The target was a formamidopyrimidine-DNA glycosylase catalytic domain-containing protein from Flavobacteriales.

Target sequence: MPEGPTIVVFKKRLEKFEGKKVTESDGYNNPFAEEISGKKLISVESYGKLLLLDFKDFLITVHFGLFGSFLINETKKVNASFSLFFGDDFINFYVVKIKKIEKDHDFDQELNVFSKKYKLEKTQKLLLEKYADKKIGDVLLNQDVFPGLGNIIRNEVLFLSKIHPESTVDKIPSKKIKELLQIIKEFSKASVELIEQKIWKSSSSVYKKKEWEDKEVLEYVAPKIKRKTYVVEKVQKLY

Starting nanobody, numbered sequentially along the chain: EVQLVESGGGLVQAGGSLRLSCVASGINEKRPFSAWYRQPPGNERDWVATILRSVTNEADSVKGRFTVSRDNAKNTLYLQMNSLEPEDTATYYCWDFQESIWGQGTLVTVSS

Structure prediction before any mutation:
Amino acid sequence: MPEGPTIVVFKKRLEKFEGKKVTESDGYNNPFAEEISGKKLISVESYGKLLLLDFKDFLITVHFGLFGSFLINETKKVNASFSLFFGDDFINFYVVKIKKIEKDHDFDQELNVFSKKYKLEKTQKLLLEKYADKKIGDVLLNQDVFPGLGNIIRNEVLFLSKIHPESTVDKIPSKKIKELLQIIKEFSKASVELIEQKIWKSSSSVYKKKEWEDKEVLEYVAPKIKRKTYVVEKVQKLY
Amino acid sequence: EVQLVESGGGLVQAGGSLRLSCVASGINEKRPFSAWYRQPPGNERDWVATILRSVTNEADSVKGRFTVSRDNAKNTLYLQMNSLEPEDTATYYCWDFQESIWGQGTLVTVSS
């Protein structure tokens, strides 16, 4: 499943189509084909796990889910769910969900680690005021707090910050919360390059690993969120 | 203008050791996330090691032989290479995740 940094990589690959006119749009899951056809693609942006296509009067959001993908100037045997043609060039999206939204839709860019408007203190305030009694390992996947934070980032940043995923937010010292939030920003940005270099998984410390520096990595399913969790209990303190 | 300059490469016999350095200039802040890559002659650039704050990870081919470290006071990234093999022959590059820049590279040649 694509996480926020993966959507940023997708955005970067598709930026070359900015400013170009869509000559045709189709696909079996595209009720907006007529509205898109003939429109100029103004910009390609990302927010959380969404790719955002700006057609001036509206946005098309693209959600990749578990199995979504795209190809540029290439075709699979299966039909594309959503396609954009720019004369002889094209983008085929496979197994994606698209929605049309108004341009005035407000994405909270102050929570977006990839935005120049990002404010770490806003995220910290939100955690302490509304999620104080929740497990940090559960809240990290809450897209209203951490847009684009998925399971790879969740496991890696908890390890880097030495915080056990079962720790309760209000039991974690404020200094450690600030450190975690800084690590989330740093790791999310670094992950764009790790993905581009094809080493995101192989360079991971704990995600889908059995050990780290001769210490066991425990794997379990977090009961509330039902997500695989990887922890080194000799390193990550339970608060 | 941020630059990364690698040094410490050279010719070494198999089983020998070398220490590579990567000095950053033009940076006034700490660089918590860095990496080493290498490019063998005629091949693509391969990942060697990452250092993310205090946590290091190495590619399987060098694990146990190579150690990455950093001296923040000197803005210098190190790669200690022990038990060198002819297959380690490559140009070694450092990478800074914050600035998204490469160094110029330093050549390591391991003779049999």
């Amino acid at each position: 499943m694509p996480e926020g940094p993966t959507i940023v990589v997708f955005k970067k690959r598709l930026e070359k189509f900015e400013g170009k006119k869509v000559t045709e749009s189709d696909g079996y899951n595209n009720p907006f084909a007529e509205e898109i056809s003939g429109k100029k693609l103004i910009s390609v942006e990302s927010y959380g796990k969404l790719l955002l296509l700006d057609f001036k009067d509206f946005l098309i959001t693209v959600h990749f889910g578990l199995f979504g993908s795209f190809l540029i100037n290439e075709t699979k045997k299966v039909n594309a769910s959503f396609s954009l043609f720019f004369g002889d060039d094209f983008i085929n999206f496979y197994v994606v969900k698209i929605k049309k939204i108004e341009k005035d839709h407000d994405f909270d860019q102050e929570l977006n680690v990839f935005s120049k408007k990002y404010k770490l203190e806003k995220t910290q305030k939100l955690l302490l005021e509304k999620y104080a009694d929740k497990k940090i390992g559960d809240v990290l996947l809450n897209q209203d707090v951490f847009p684009g934070l998925g399971n790879i980032i969740r496991n890696e940043v908890l390890f880097l910050s030495k915080i056990h995923p079962e720790s309760t937010v209000d039991k974690i010292p404020s200094k450690k919360i600030k450190e975690l939030l800084q690590i989330i920003k740093e790791f999310s940005k670094a992950s764009v390059e790790l993905i581009e270099q094809k080493i995101w998984k192989s360079s991971s410390s704990v995600y889908k690993k059995k050990e780290w520096e001769d210490k066991e990595v425990l794997e379990y399913v977090a009961p509330k969120i039902k997500r695989k969790t990887y922890v080194v209990e000799k390193v990550q303190k339970l608060y | 203008e941020v630059q990364l300059v690698e040094s410490g490469g050279g010719l070494v016999q198999a089983g020998g050791s070398l220490r590579l350095s990567c000095v950053a200039s033009g940076i006034n802040e700490k660089r918590p996330f860095s990496a080493w890559y290498r490019q063998p002659p005629g091949n693509e650039r391969d990942w060697v090691a990452t250092i993310l704050r205090s946590v290091t990870n190495e590619a399987d081919s060098v694990k146990g032989r190579f150690t990455v470290s950093r001296d923040n006071a000197k803005n210098t990234l190190y790669l200690q290479m022990n038990s060198l093999e002819p297959e380690d022959t490559a140009t070694y590059y450092c990478w800074d995740f914050q600035e998204s820049i490469w160094g110029q590279g330093t050549l390591v040649t391991v003779s049999s």

All structures and binding outcomes described here are computational predictions, and none was measured experimentally.

## Variant 1: P32I+F33Y

The CDR1 substitutions P32I+F33Y gave stronger predicted binding than the starting design. Binder F33 had rested against E186, F187 and A190 on a target helix. Tyrosine kept those contacts and added a hydrogen bond to E186, whose carboxylate is a natural partner for a phenolic hydroxyl. Binder position 32 only grazed E186, whether as proline or isoleucine. The hydrogen bond was the visible gain, but the pairing left each substitution's contribution unknown. Both were carried forward.

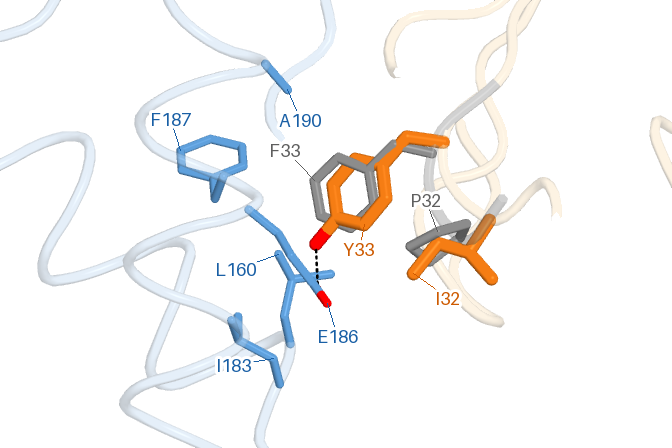
P32I+F33Y near target E186, F187 and A190, with old side chains in gray, new ones in orange and target residues in blue. These views use one predicted model apiece and draw its polar contacts as dashes; the description keeps to bonds found in a majority of the models.

## Variant 2: V55S+T56S

With V55S+T56S in CDR2, predicted binding was much weaker than for the best design so far. Binder V55 had nestled against target F159, L160 and W212, while its neighbor T56 lightly touched target W212 and E213. The variant could not be placed reliably on the target, so its contacts were unknown. Serine is smaller than either residue and unbranched, and may have left this hydrophobic patch poorly covered. The pair was discarded.

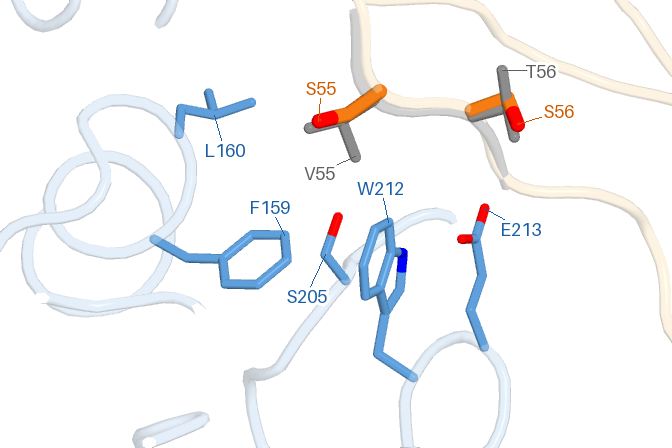
V55S+T56S laid onto the earlier design's pose, with target F159, L160, W212 and E213.

## Variant 3: T50I+R53I

T50I+R53I, also in CDR2, greatly weakened predicted binding and was not kept. Binder R53 had formed salt bridges with target E179 and E186 and lain against I183. Isoleucine retained the I183 contact but had no charge to offer the glutamates. Binder T50 had brushed target S203, and I50 made only marginal contact with S203 and L194.

The binder also shifted, losing the hydrogen bond from its Y33 to target E186 and the contact between its W95 and target E193. Removing a positive charge from an acidic site was a plausible cause, although T50I may have contributed.

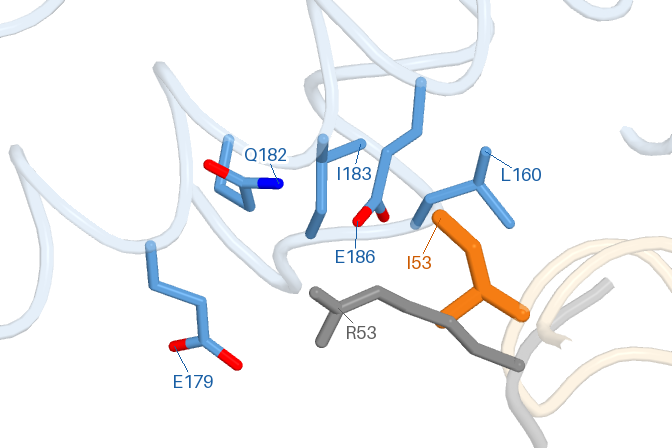
R53I beside target E179, I183 and E186.

## Variant 4: F97Y

Predicted binding was weaker after F97Y in CDR3, so phenylalanine stayed. Both rings lay against target A190, E193 and L194, and the contacts alone did not explain the difference. One possibility is that the added hydroxyl lost access to water without finding a hydrogen-bonding partner.

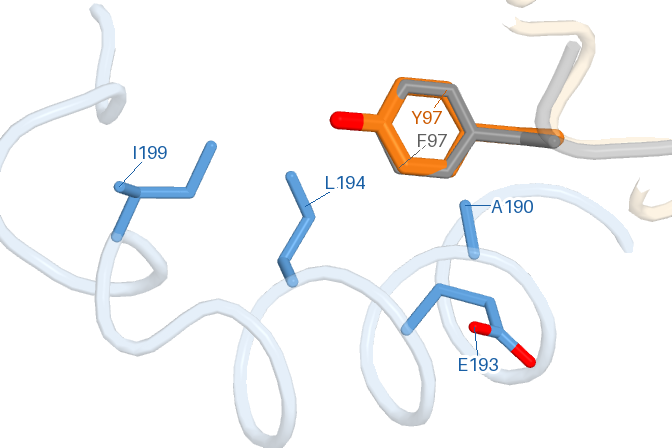
F97Y with target A190, E193, L194 and I199.

## Variant 5: L52F

The single CDR2 substitution L52F strengthened predicted binding. Leucine had contacted only target F187, whereas phenylalanine also reached L160, I183 and E186. The larger ring probably filled this mostly hydrophobic surface more completely.

Nearby binder residues adjusted: I32 settled against target E186, and Y33 gave up its hydrogen bond and packing there while gaining contact with target L194. The variant thus improved despite losing a polar interaction, and it became the best design so far.

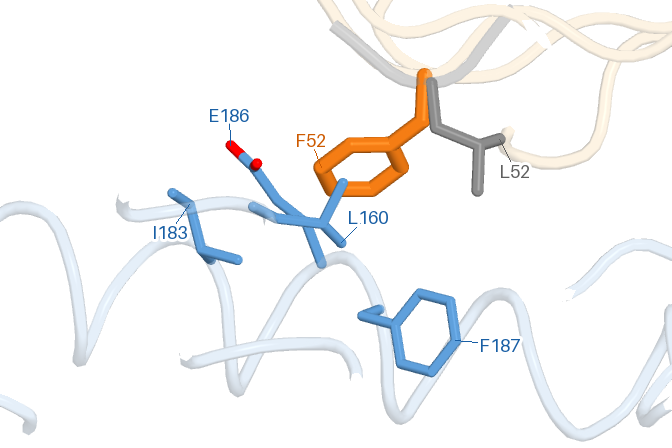
L52F with target L160, I183, E186 and F187.

## Variant 6: R31L+S100K

Combining R31L in CDR1 with S100K in CDR3 made predicted binding stronger, and both were retained. Binder position 31 had no persistent target contact before or after. Binder S100 had hydrogen-bonded to target E193, and lysine replaced that bond with a salt bridge while laying its long chain against the glutamate. Charge complementarity was the likelier explanation, though an indirect effect of R31L could not be excluded.

Elsewhere, binder Y33 regained its hydrogen bond and packing with target E186 but left A190 and L194. Binder F52 gained target L194, and binder I32 drew away from E186.

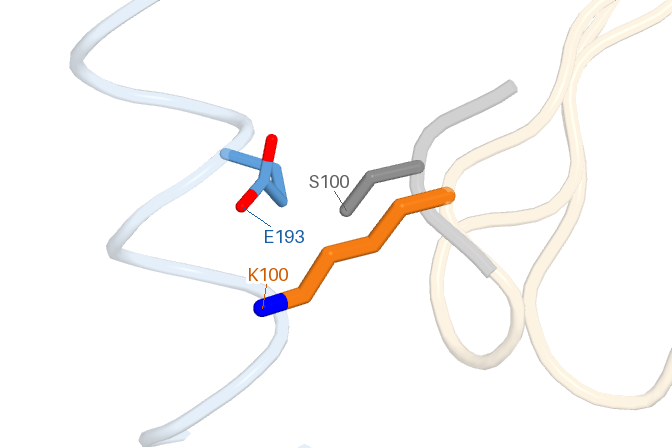
S100K beside target E193.

## Variant 7: V55L+N57F

The CDR2 pair V55L+N57F produced far weaker predicted binding and was dropped. Binder N57 had hydrogen-bonded to target S205 and the backbone of S203 in a serine-rich loop, something a phenylalanine side chain cannot do. Leucine at binder position 55 remained hydrophobic but presented a longer, differently branched shape to target F159, L160 and W212. No dependable binding arrangement emerged, so lost hydrogen bonds and crowding both remained possible explanations.

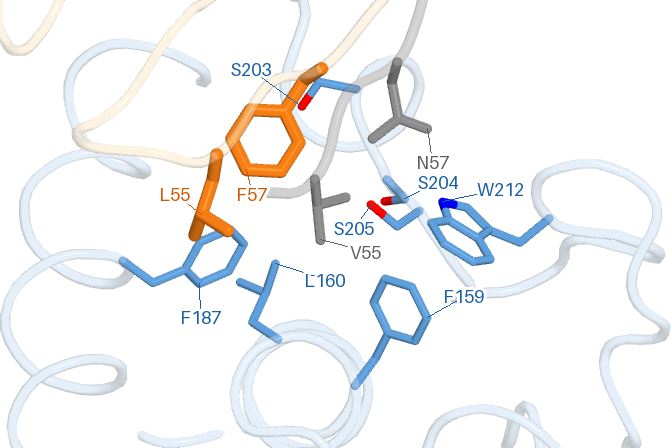
V55L+N57F with target F159, L160, S203, S205 and W212.

## Variant 8: F97W

For F97W in CDR3, predicted binding was much weaker. Tryptophan still met target A190 and E193, but it contacted K189 in place of L194. Binder Y33 lost its hold on target E186 and touched A190, binder I32 moved against E186, and binder F52 exchanged target L194 for L160.

The bulkier ring appeared to disturb the surrounding packing. Together with F97Y, this suggested a site that suited phenylalanine and poorly tolerated additions to it. F97 was kept.

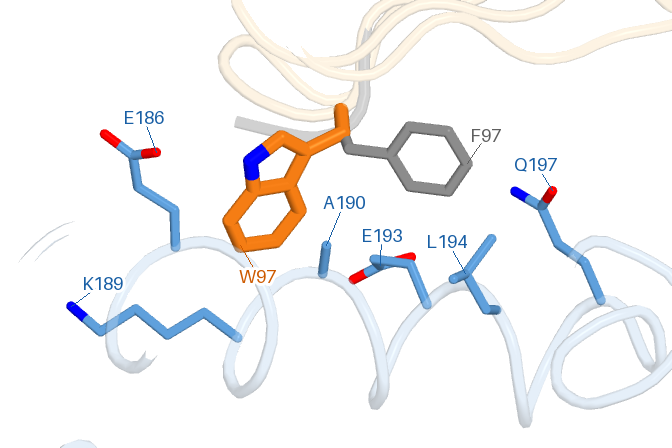
F97W with target K189, A190, E193 and L194.

## Variant 9: Y33F

Reversing an earlier CDR1 substitution with Y33F left predicted binding about the same. Tyrosine had hydrogen-bonded to and leaned against target E186, while phenylalanine lay against F187, A190 and L194. Binder I32 picked up contact with E186, and binder F52 traded target L194 for L160 and I183.

Hydrophobic packing apparently compensated for the missing hydrogen bond, so the hydroxyl seemed dispensable in this background. With no clear gain, Y33 remained.

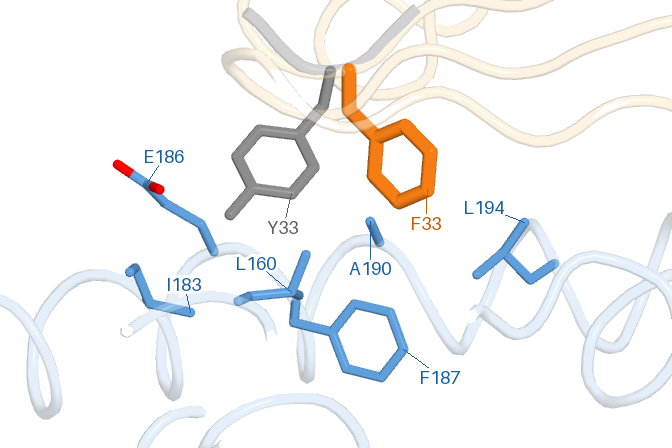
Y33F with target E186, F187, A190 and L194.

## Variant 10: F52V+W95P

F52V in CDR2 and W95P in CDR3 together weakened predicted binding sharply. Binder F52 had covered target F187 and L194, but valine reached only L160. Binder W95 had rested against target E193, whereas proline made no lasting contact.

The hydrogen bonds from binder Y33 to target E186 and from framework Y37 to target Q197 also disappeared. New contacts from binder I32, Y33 and N57 evidently did not compensate. The loss of aromatic surface probably mattered, and proline may also have distorted the backbone. Neither substitution was kept.

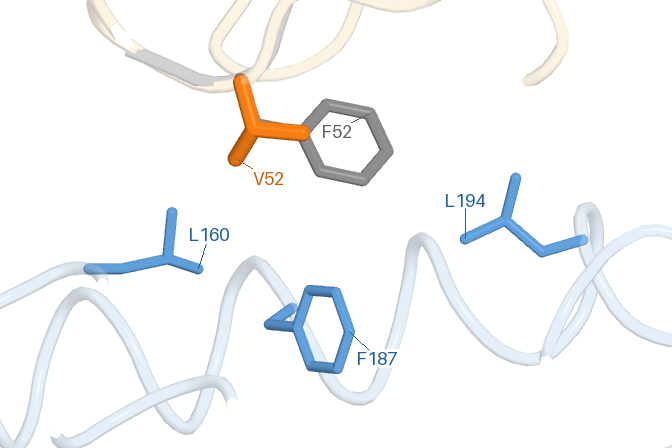
F52V with target L160, F187 and L194.

## Variant 11: S54R

Predicted binding was essentially unchanged by S54R in CDR2. Serine had only skimmed target K162, and arginine found no steady partner. This position seemed to lie at the edge of the interface, where a long, charged side chain could remain in solvent. The best design so far kept its serine.

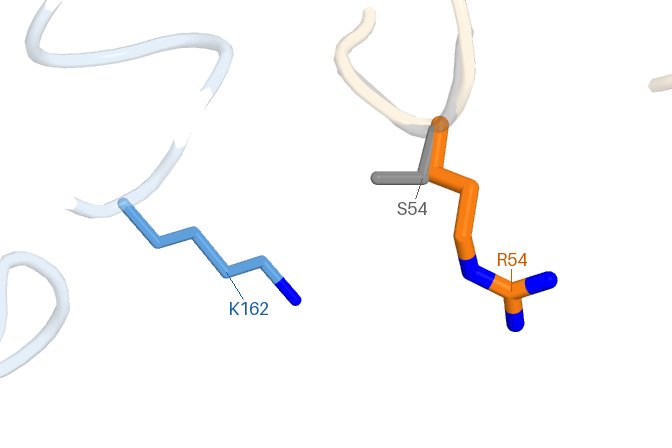
S54R near target K162.

## Variant 12: V55T

V55T in CDR2 made little difference to predicted binding and was not adopted. Threonine preserved valine's contacts with target F159, L160 and W212. The two residues have similar sizes and both branch at the beta carbon, suggesting that this site tolerated some polarity if the shape was maintained. That reading was consistent with the earlier serine and leucine variants, although each had carried another substitution.

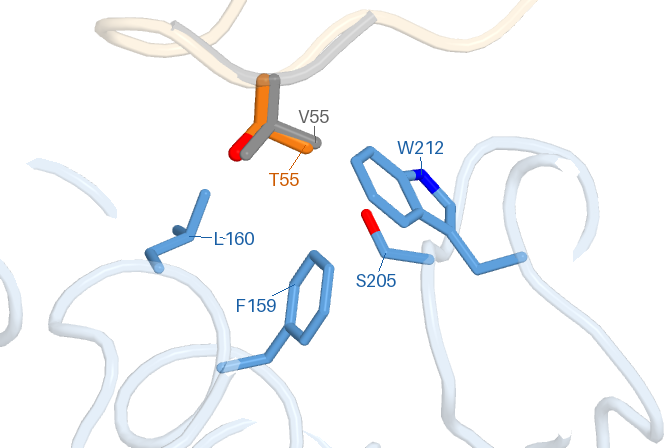
V55T with target F159, L160 and W212.

## Variant 13: K100Y

The CDR3 substitution K100Y led to weaker predicted binding. Lysine's salt bridge and packing with target E193 were lost. Tyrosine instead lay against target K189 and hydrogen-bonded to its backbone, apparently an inferior exchange. This result supported the value of a positive charge at binder position 100, and lysine was retained.

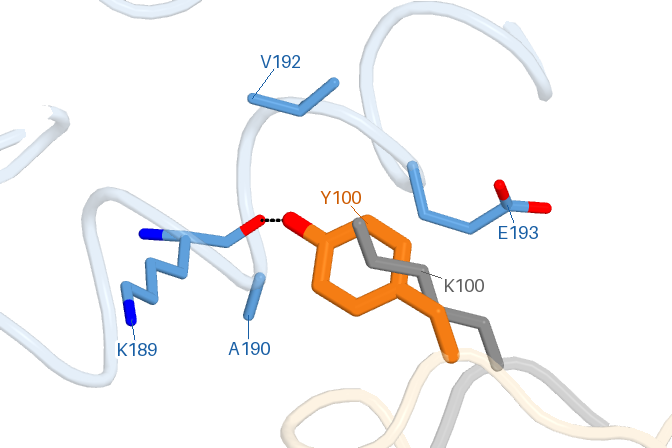
K100Y with target K189 and E193.

## Variant 14: R53F+V55D

With R53F+V55D in CDR2, predicted binding became far weaker, and the pair was set aside. Binder R53 had contacted target I183 and formed a salt bridge with E186, which phenylalanine could not reproduce. Aspartate at binder position 55 introduced a charge where valine had met target F159, L160 and W212, and burying it there would probably be costly. The model gave no trustworthy placement for this variant, and either substitution could have been responsible.

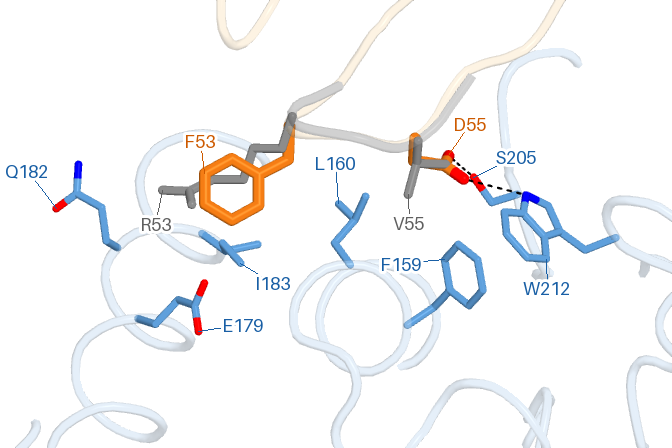
R53F+V55D with target F159, L160, E179, I183 and W212.

## The resulting design

The best design overall was variant 6, which carried R31L+P32I+F33Y+L52F+S100K. Its predicted binding was much stronger than that of the starting nanobody, and its interface was modelled with confidence.

Final sequence: EVQLVESGGGLVQAGGSLRLSCVASGINEKLIYSAWYRQPPGNERDWVATIFRSVTNEADSVKGRFTVSRDNAKNTLYLQMNSLEPEDTATYYCWDFQEKIWGQGTLVTVSS

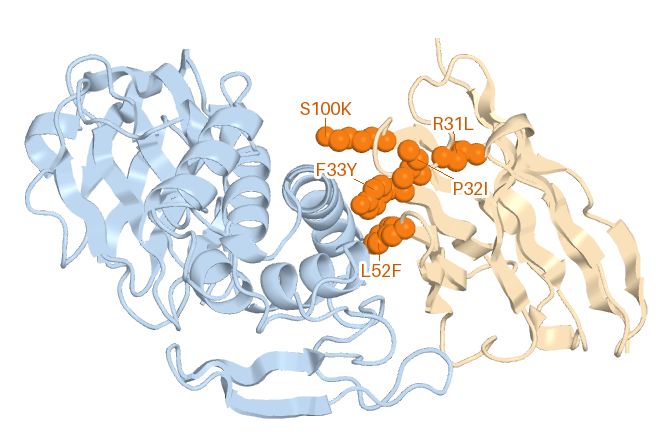
The final complex, with the target in pale blue, the binder in pale orange and side chains that differ from the start as orange spheres.

Along the target's helical face, the predictions favored aromatic packing flanked by positive charges. Binder F52 covered target F187 and L194, binder F97 fitted against A190, E193 and L194, and binder position 33 accepted tyrosine or phenylalanine. Binder R53 and K100 paired with target E186 and E193, respectively, with binder W95 also lying against E193.

Beside target F159, L160 and W212, the predictions favored a compact, beta-branched residue, valine or threonine, at binder position 55. The target's loops were met by polar residues, with binder T56 hydrogen-bonding to W212 and E213 and binder N57 to S203 and S205. In the framework, Y37 hydrogen-bonded to target Q197 and W47 lay against target I199, S202 and S203, though neither was varied.

The clearest changes to avoid were enlarging binder F97 and replacing K100 with tyrosine. Paired substitutions also argued, less directly, against removing the charge of R53, shrinking F52 or W95, reshaping or charging position 55, and giving up the small polar side chain of N57.